# Antibody loops against an AbiEi antitoxin

The starting design was an antibody Fv, modelled against an AbiEi antitoxin transcriptional regulator from the Microgenomates group.

Target: MKNLTYSLNKLPQTVFTTREIALILGETNSDIVKSKINYYVKRGEIFALRRGMYAKDSTFSECEMITKLYTPSYISFETILSKNGVVFQYDSRIHAASYLTREITVGTIKIYYKKIKAEILTNPMGIGYENYFPEATVERAFLDTIYCYGKRQFDNVEPIDFEKCEDMLSIYEEKITKEDIQSYAHNK

Starting design: VH: QVHLVQSGAEVKKPGASVKVSCKASGYTSPYYLIHWVRQAPGQRLEWMGWIDMYDGEARYSQKFQDRVTITRDTSASTAYMELSSLRSEDTAVYYCALIGEGEGMTARDIWGQGTMVTVSS VL: DIVMTQSPDSLAVSLGERATINCKSSQNHLSSLIALLKFAWYQQKPGQPPKLLFYWASTRASGVPDRFSGSGSGTDFTLTISSLQAEDVAVYYCHQSFKGLQTFGGGTKVEIK

Structure prediction before any mutation:
């Protein structure tokens, strides 16, 4: 019964799992939770995105969905680099760091998960939640890219704070050196 | 197991009203909507509205909102659709339905058998 | 109000040949994903209520043969019967919901040539 729509609208998130909704409803019986969710979906008050995942509005944050599909994960790589003007190439896929490598499509949303070592994946340095999903800073995405794909050319390194990059090197256990970073900083 | 049984065929004169019933059985959740959809002979399906069987809120198609009243009796698990100011073009089969929207217990559609309403002078 | 426009209105296809039915929704306020998840196909034979074929545009309902496939996204959706059988003669309707309101297409009558 209750005001699920009212409760969700008070929250800043746009995407919720069945478990998150169960907690909001205070309901421990999964069949009752699913029945209530389906009821709100059929009324058009919330929106199913896939099995076990729902949006509170007809528009929603794709990155919230992406980082809740496979957890832990965070938005990184080309997605963050492009957002910050480091790379200019178009890639229609949204890139995330994850415990697995997988390319999937949800509706028209193309997603590329790149496996990264568990100790890196779970390290909070350079991972923010300003937009209510885990998202790499430009520095973290830069380092993740070098770690996973090796050194490469970037279109514009001006947005990158290389002192912050040096502060995070220990995450990568000597796989990225100060000298690796300094070669990019010289071109700044 | 979920089952919708509608009231029998009706013959009405222009200007009258008709009230069709739809009894739901076998449904274990209190949280469901009964939709009403009609189909004139040889014509397309037309959605008329739904009733929330839990709280009694009804929503109507813009086409029918001025002539249709959808109600329910919770104790009888029965929905009612009343169409007023009948015209010959209201001659149709009237269906009640549980319209599914994907996964879970209610992923499948359940349709009543239909009720023929004939409007003739 | 949303309008669902089906084409063609009728379609005659030889047994074993491919039948293709198109549906276009006038709705353009939902994300492409949500619009897809609100889209369904129905089959209706004479004297029977409609039968759900596909929900979420491309997810096959229980008991629907493999020769049927659904596709599309955004506002444009397609139902395909890869090899028409005699029992597939029916009227086919597209359907979409929007904020709880339901809209059916005008139907496509499929016949054997």
């Amino acid at each position: 019964m209750k005001n699920l729509t009212y409760s969700l609208n008070k929250l800043p998130q746009t995407v919720f799992t069945t478990r998150e909704i169960a907690l909001i409803l205070g309901e421990t019986n999964s069949d009752i939770v699913k029945s209530k969710i389906n009821y709100y979906v059929k009324r058009g008050e919330i929106f199913a995105l896939r099995r076990g995942m729902y949006a509170k509005d007809s528009t929603f944050s794709e990155c919230e969905m992406i980082t809740k599909l496979y957890t832990p994960s965070y938005i990184s790589f080309e997605t963050i680099l492009s957002k910050n003007g480091v790379v200019f190439q178009y890639d229609s896929r949204i890139h995330a760091a994850s415990y697995l490598t997988r390319e999937i499509t949800v509706g028209t949303i193309k997603i590329y998960y790149k496996k990264i070592k568990a100790e890196i994946l779970t390290n909070p340095m350079g991972i923010g939640y300003e937009n209510y999903f885990p998202e790499a800073t430009v520095e973290r995405a830069f380092l993740d890219t070098i770690y996973c794909y090796g050194k490469r050319q970037f279109d514009n390194v001006e947005p990158i704070d290389f002192e912050k990059c040096e502060d995070m090197l220990s995450i990568y256990e000597e796989k990225i050196t100060k000298e690796d970073i300094q070669s990019y900083a010289h071109n700044k | 197991q979920v089952h919708l049984v509608q009231s029998g065929a009706e013959v009405k004169k222009p200007g009258a009203s008709v009230k069709v019933s739809c009894k739901a059985s076998g449904y274990t959740s209190p949280y469901y909507l009964i939709h009403w959809v009609r189909q004139a002979p040889g014509q397309r399906l037309e959605w008329m509205g739904w009733i929330d069987m839990y709280d009694g809120e009804a929503r109507y198609s813009q086409k029918f909102q001025d002539r249709v009243t959808i109600t329910r009796d919770t104790s009888a698990s029965t929905a009612y659709m009343e169409l007023s100011s009948l015209r010959s073009e209201d001659t149709a089969v009237y269906y009640c339905a549980l319209i599914g929207e994907g996964e879970g217990m209610t992923a499948r559609d359940i349709w009543g058998q239909g009720t023929m309403v004939t409007v003739s002078s | 109000d949303i309008v669902m426009t089906q084409s063609p209105d009728s379609l005659a296809v030889s047994l074993g040949e491919r039948a293709t039915i198109n549906c276009k929704s006038s709705q353009n306020h939902l994300s492409s994903l949500i619009a897809l998840l609100k889209f369904a196909w129905y089959q209706q034979k004479p004297g029977q209520p409609p039968k759900l074929l596909f929900y979420w545009a491309s997810t096959r309902a229980s008991g629907v043969p493999d020769r049927f496939s659904g596709s599309g996204s955004g506002t444009d959706f397609t139902l395909t019967i890869s090899s028409l059988q005699a029992e597939d003669v029916a009227v086919y309707y597209c359907h979409q919901s929007f904020k709880g309101l339901q809209t059916f297409g005008g139907g496509t009558k499929v016949e054997i040539k």

Its heavy chain gripped the target helix carrying Tyr39, Lys42 and Arg43, while light CDR-L1 covered a hydrophobic patch around the target's Phe47, Leu49 and Phe60. Numbering is sequential within each chain. Every structure and binding effect here was computed, and none was measured.

## The heavy-chain loops

The first step, heavy aspartate 55 to tryptophan with heavy isoleucine 99 to tryptophan, appeared unfavorable to predicted binding. The original residues only grazed target Tyr39, Arg43 and Lys42. The mutant had no reliable pose, so crowding by either large ring is only a guess.

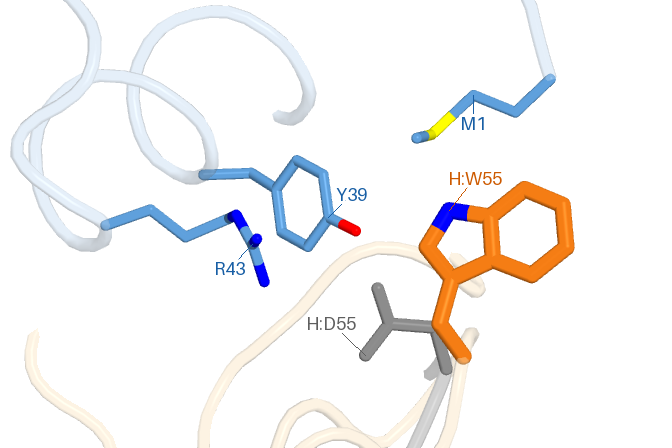
Heavy aspartate 55 to tryptophan near target Met1, Tyr39 and Arg43, with the old side chain gray, the new orange and the target blue. These views use one predicted model apiece and draw its polar contacts as dashes; the description keeps to bonds found in a majority of the models.

Taking on heavy glutamate 101 to aspartate meant a predicted loss of binding. Glu101 had rested against target Lys42, and the mutant could not be placed confidently. Aspartate kept the charge but may have lacked the reach.

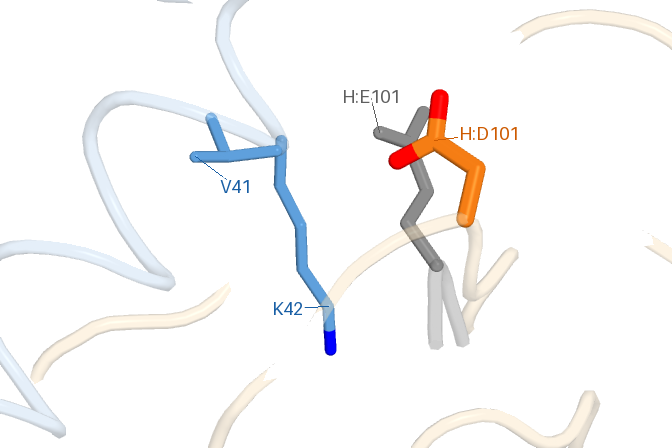
Heavy glutamate 101 to aspartate near target Val41 and Lys42.

The sequence containing heavy methionine 105 to serine bound about as tightly in the model. Methionine had no stable contact. Serine brushed target Asn38, and the backbone of heavy Glu103 gained a hydrogen bond to that residue, but the mutation was not kept.

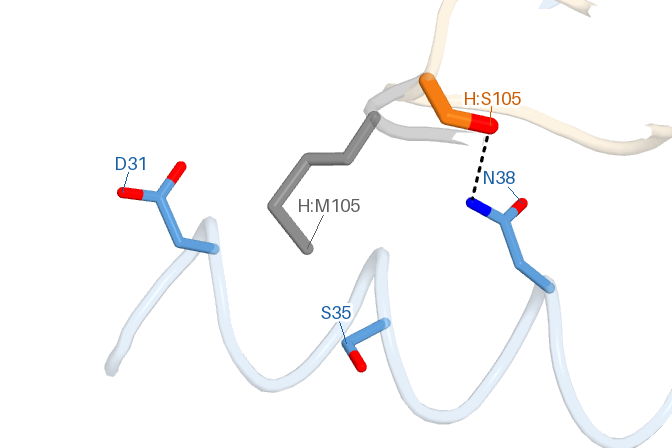
Heavy methionine 105 to serine near target Asp31, Ser35 and Asn38.

Heavy glutamate 103 to tyrosine seemed to hurt modelled binding. Glutamate had hydrogen-bonded to target Tyr54 and the Gly52 backbone while lying against Arg51. The ring instead packed against Lys34, Ile37, Asn38 and Tyr54, apparently a poor trade in this polar site.

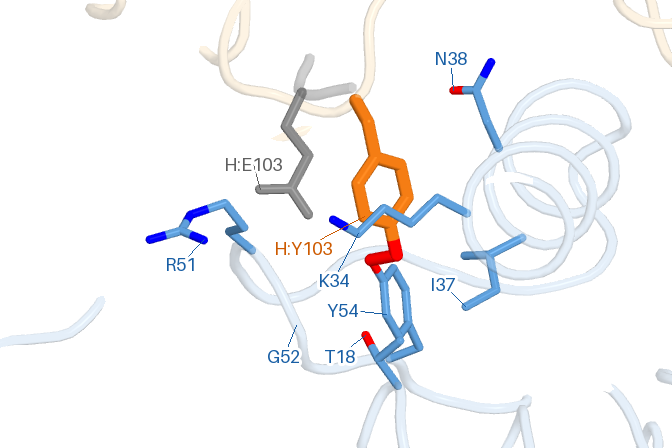
Heavy glutamate 103 to tyrosine among target Lys34, Asn38, Arg51, Gly52 and Tyr54.

## Around the helix and the neighboring strand

Combining heavy tyrosine 32 to histidine, heavy aspartate 52 to asparagine and light leucine 37 to tyrosine brought a large predicted loss. Tyr32 had skimmed target Tyr39, Asp52 had bonded to Tyr39 and Arg43, and Leu37 had packed against Leu49. Removing the Arg43 salt bridge was a plausible cause, but no dependable pose emerged and no mutation was isolated.

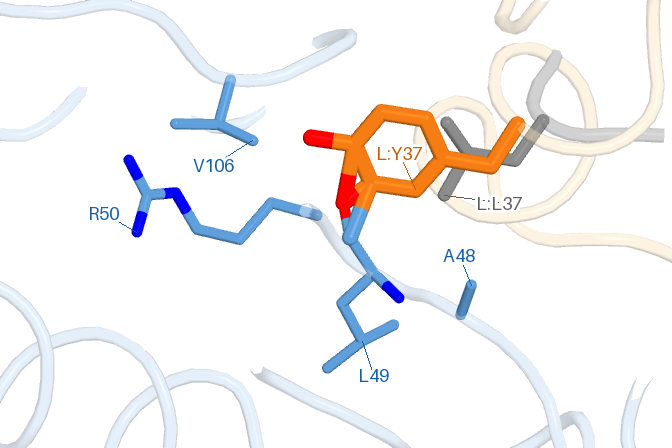
Light leucine 37 to tyrosine near target Ala48, Leu49 and Arg50.

With heavy serine 29 to glycine and heavy tyrosine 54 to isoleucine, the antibody was predicted to bind more loosely. Ser29 had hydrogen-bonded to target Ser35, which a glycine has no side chain to do, and Tyr54 had leaned on Met1. The new pose was uncertain, and either change could have mattered.

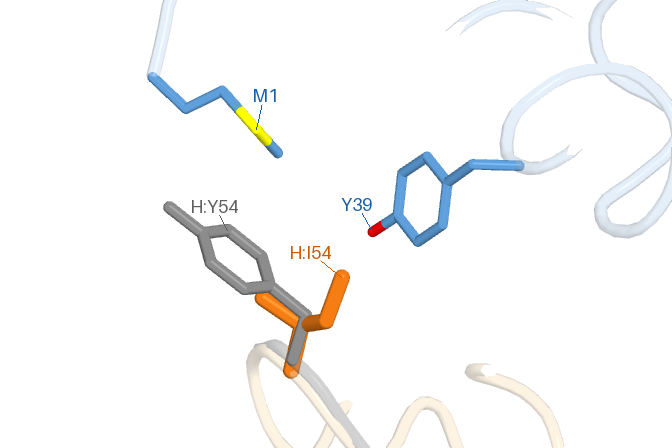
Heavy tyrosine 54 to isoleucine near target Met1 and Tyr39.

Heavy glycine 102 to glutamate, heavy methionine 105 to threonine and light lysine 99 to arginine together looked favorable to predicted binding, and gave the current lead. The heavy positions, previously without stable contacts, now grazed target Asn38, Val41 and Arg51. Light Lys99 had skimmed Arg43 and Gly44, whereas arginine hydrogen-bonded to Ser58. That bond may have helped, though the credit belongs to the set.

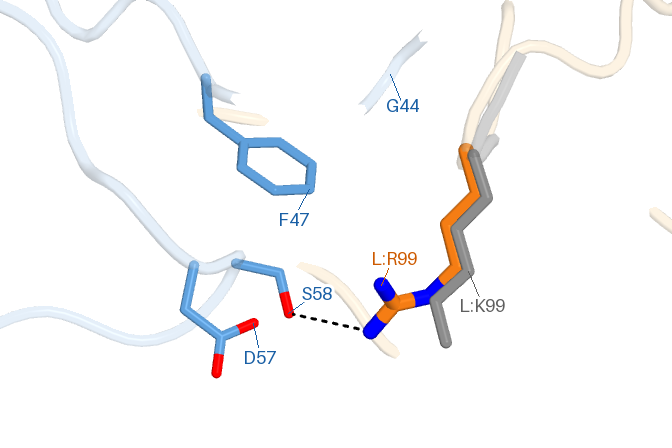
Light lysine 99 to arginine near target Phe47, Asp57 and Ser58.

## CDR-L1 and the hydrophobic patch

Adding light leucine 37 to arginine improved computed binding, and it was carried forward. Arginine preserved the packing on target Leu49 and added a hydrogen bond to its backbone, suggesting that a long stem with a polar tip suited this edge. Nearby, light Ser31 gained a backbone bond to Ser58 and light Leu33 reached Phe60, although light Arg99 lost its Ser58 bond.

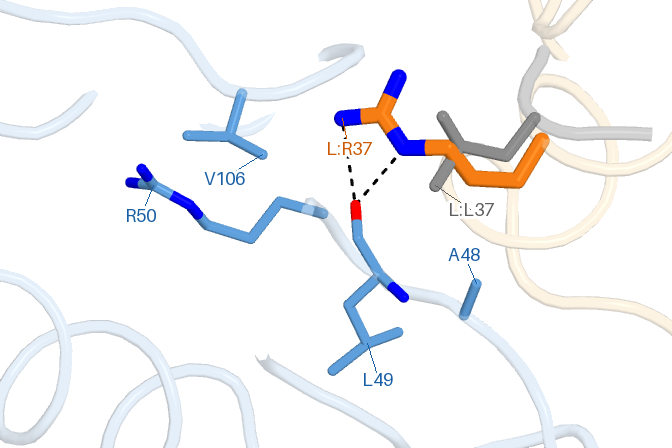
Light leucine 37 to arginine near target Ala48, Leu49 and Arg50.

The sequence with heavy leucine 33 to tryptophan, light leucine 33 to aspartate and light arginine 37 to tyrosine bound far more loosely in the prediction. Heavy Leu33 had sat against target Lys42 and Arg43, light Leu33 among Leu49, Phe60, Met65, Val106 and Ile109, and Arg37 on Leu49. Burying a charge in that greasy pocket would probably be costly, but without a trustworthy pose the blame stayed shared.

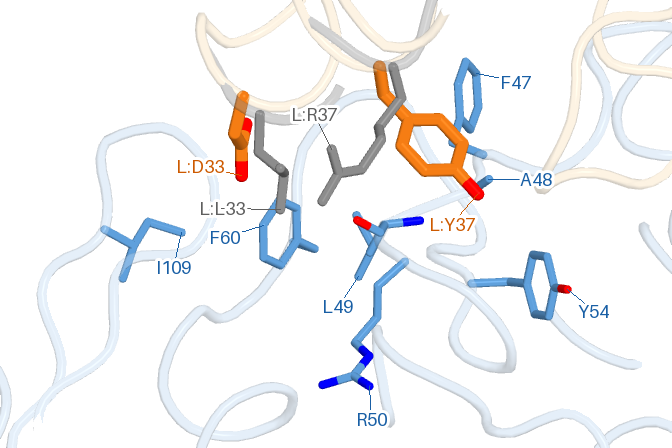
Light leucine 33 to aspartate and arginine 37 to tyrosine, overlaid on the lead's pose near target Phe47, Leu49 and Phe60.

Light serine 32 to glycine, arginine 37 to proline and glycine 100 to arginine seemed strongly unfavorable to predicted binding, and yielded no convincing pose. The first two removed side chains that had hydrogen-bonded to target Thr108 and the Leu49 backbone. The third put bulk and positive charge where glycine had grazed Lys42, Arg43 and Gly44. Any of these could have contributed.

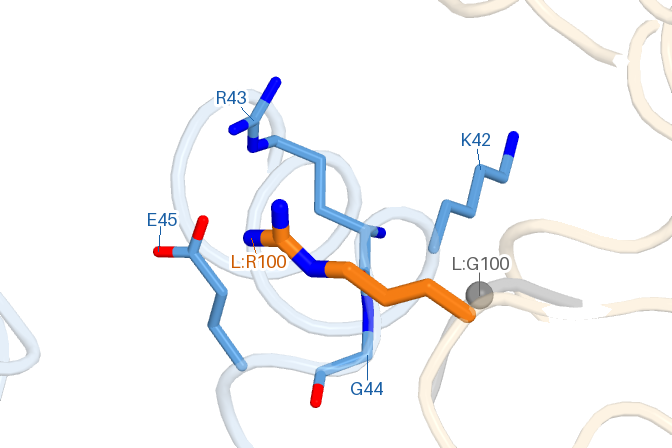
Light glycine 100 to arginine, overlaid on the lead's pose near target Lys42, Arg43 and Gly44.

Introducing heavy arginine 108 to leucine with light lysine 38 to asparagine improved predicted binding, and both entered the current lead. Position 108 had no stable contact either way, and Asn38 only brushed target Phe47, giving up lysine's bond to the Val41 backbone. These contacts did not explain the gain. It may have been indirect: heavy Tyr27 and Ile99 engaged target Lys42, although other contacts, including heavy Ser29's bond to Ser35, disappeared.

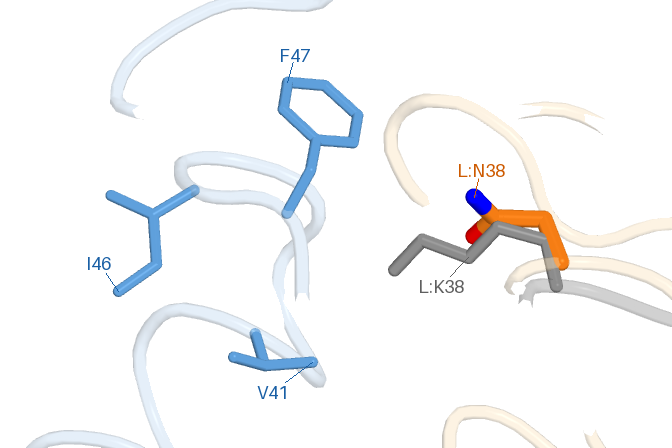
Light lysine 38 to asparagine near target Val41, Ile46 and Phe47.

## The polar contacts and the rim

The sequence carrying heavy aspartate 52 to asparagine, tyrosine 54 to isoleucine and threonine 105 to arginine bound more loosely in the model. Asn52 still bonded to target Tyr39 but lost the Arg43 salt bridge. Ile54 dropped faint contacts with Met1 and Tyr39, while Arg105, like threonine, skimmed Val41 and Lys42. The missing charge was the likeliest cause, though it was never tested alone.

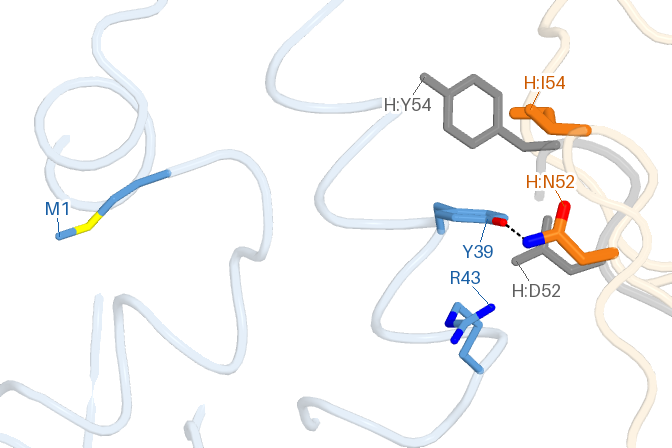
Heavy aspartate 52 to asparagine and tyrosine 54 to isoleucine near target Met1, Tyr39 and Arg43.

Heavy glutamate 103 to aspartate appeared inconsequential for predicted binding and was not kept. The shorter acid left target Arg51, Gly52 and Tyr54, instead packing against Lys34 and hydrogen-bonding to Asn38. Unlike tyrosine, it seemed to find an adequate replacement bond.

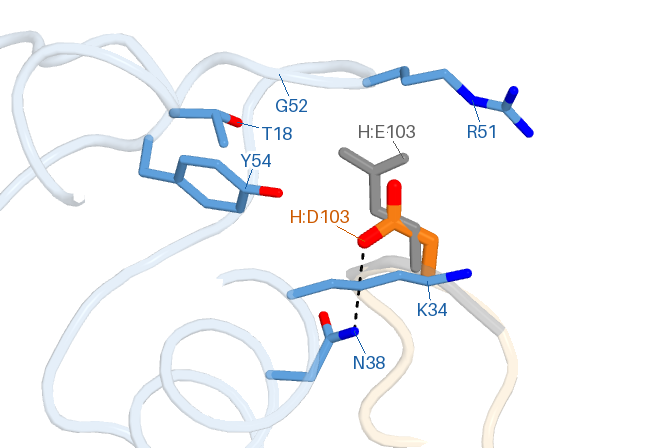
Heavy glutamate 103 to aspartate among target Lys34, Asn38, Arg51 and Tyr54.

Taking on heavy glutamate 102 to asparagine, light leucine 36 to methionine and light phenylalanine 98 to tyrosine left computed binding about the same, so the current lead stayed. Position 102 still grazed target Asn38, and position 36 still packed against Gly107. Tyr98 kept the contacts with Phe47 and Ser58 and added a hydrogen bond to Ser58, with no evident net benefit.

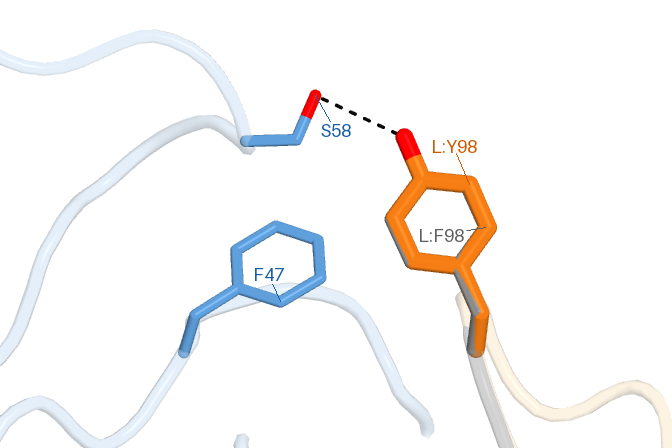
Light phenylalanine 98 to tyrosine near target Phe47 and Ser58.

## What the target wants

The best design carried heavy Glu102, Thr105 and Leu108 with light Arg37, Asn38 and Arg99. It was predicted to bind far better than the start, with a confidently modelled interface.

Final design: VH: QVHLVQSGAEVKKPGASVKVSCKASGYTSPYYLIHWVRQAPGQRLEWMGWIDMYDGEARYSQKFQDRVTITRDTSASTAYMELSSLRSEDTAVYYCALIGEEEGTTALDIWGQGTMVTVSS VL: DIVMTQSPDSLAVSLGERATINCKSSQNHLSSLIALRNFAWYQQKPGQPPKLLFYWASTRASGVPDRFSGSGSGTDFTLTISSLQAEDVAVYYCHQSFRGLQTFGGGTKVEIK

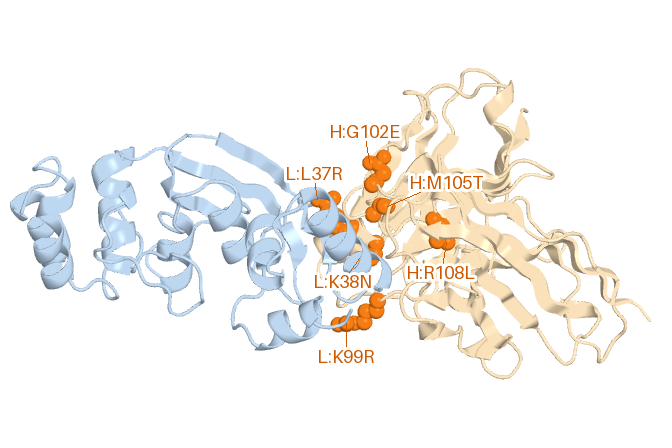
The final complex, target pale blue and binder pale orange, with side chains that differ from the start as orange spheres.

On the heavy chain, the predictions favor acids at 52 and 57 facing target Arg43, with Tyr31, Leu33 and Trp50 packed along the helix. They prefer glutamate to aspartate at 101 and accept either acid at 103.

On the light chain, they favor hydrophobic residues at 33 and 34 over the Phe47, Leu49 and Phe60 patch, with an aromatic at 98. Arginine suits 37, bonding to the Leu49 backbone, and 99, which in the final model paired with target Asp57 and Ser58.

The predictions argue against tyrosine at heavy 103. Less certainly, since these changes came in groups, they discourage neutralizing heavy Asp52, charging light 33, replacing light Arg37 with a ring, or adding bulk beside the target's Lys42 and Arg43.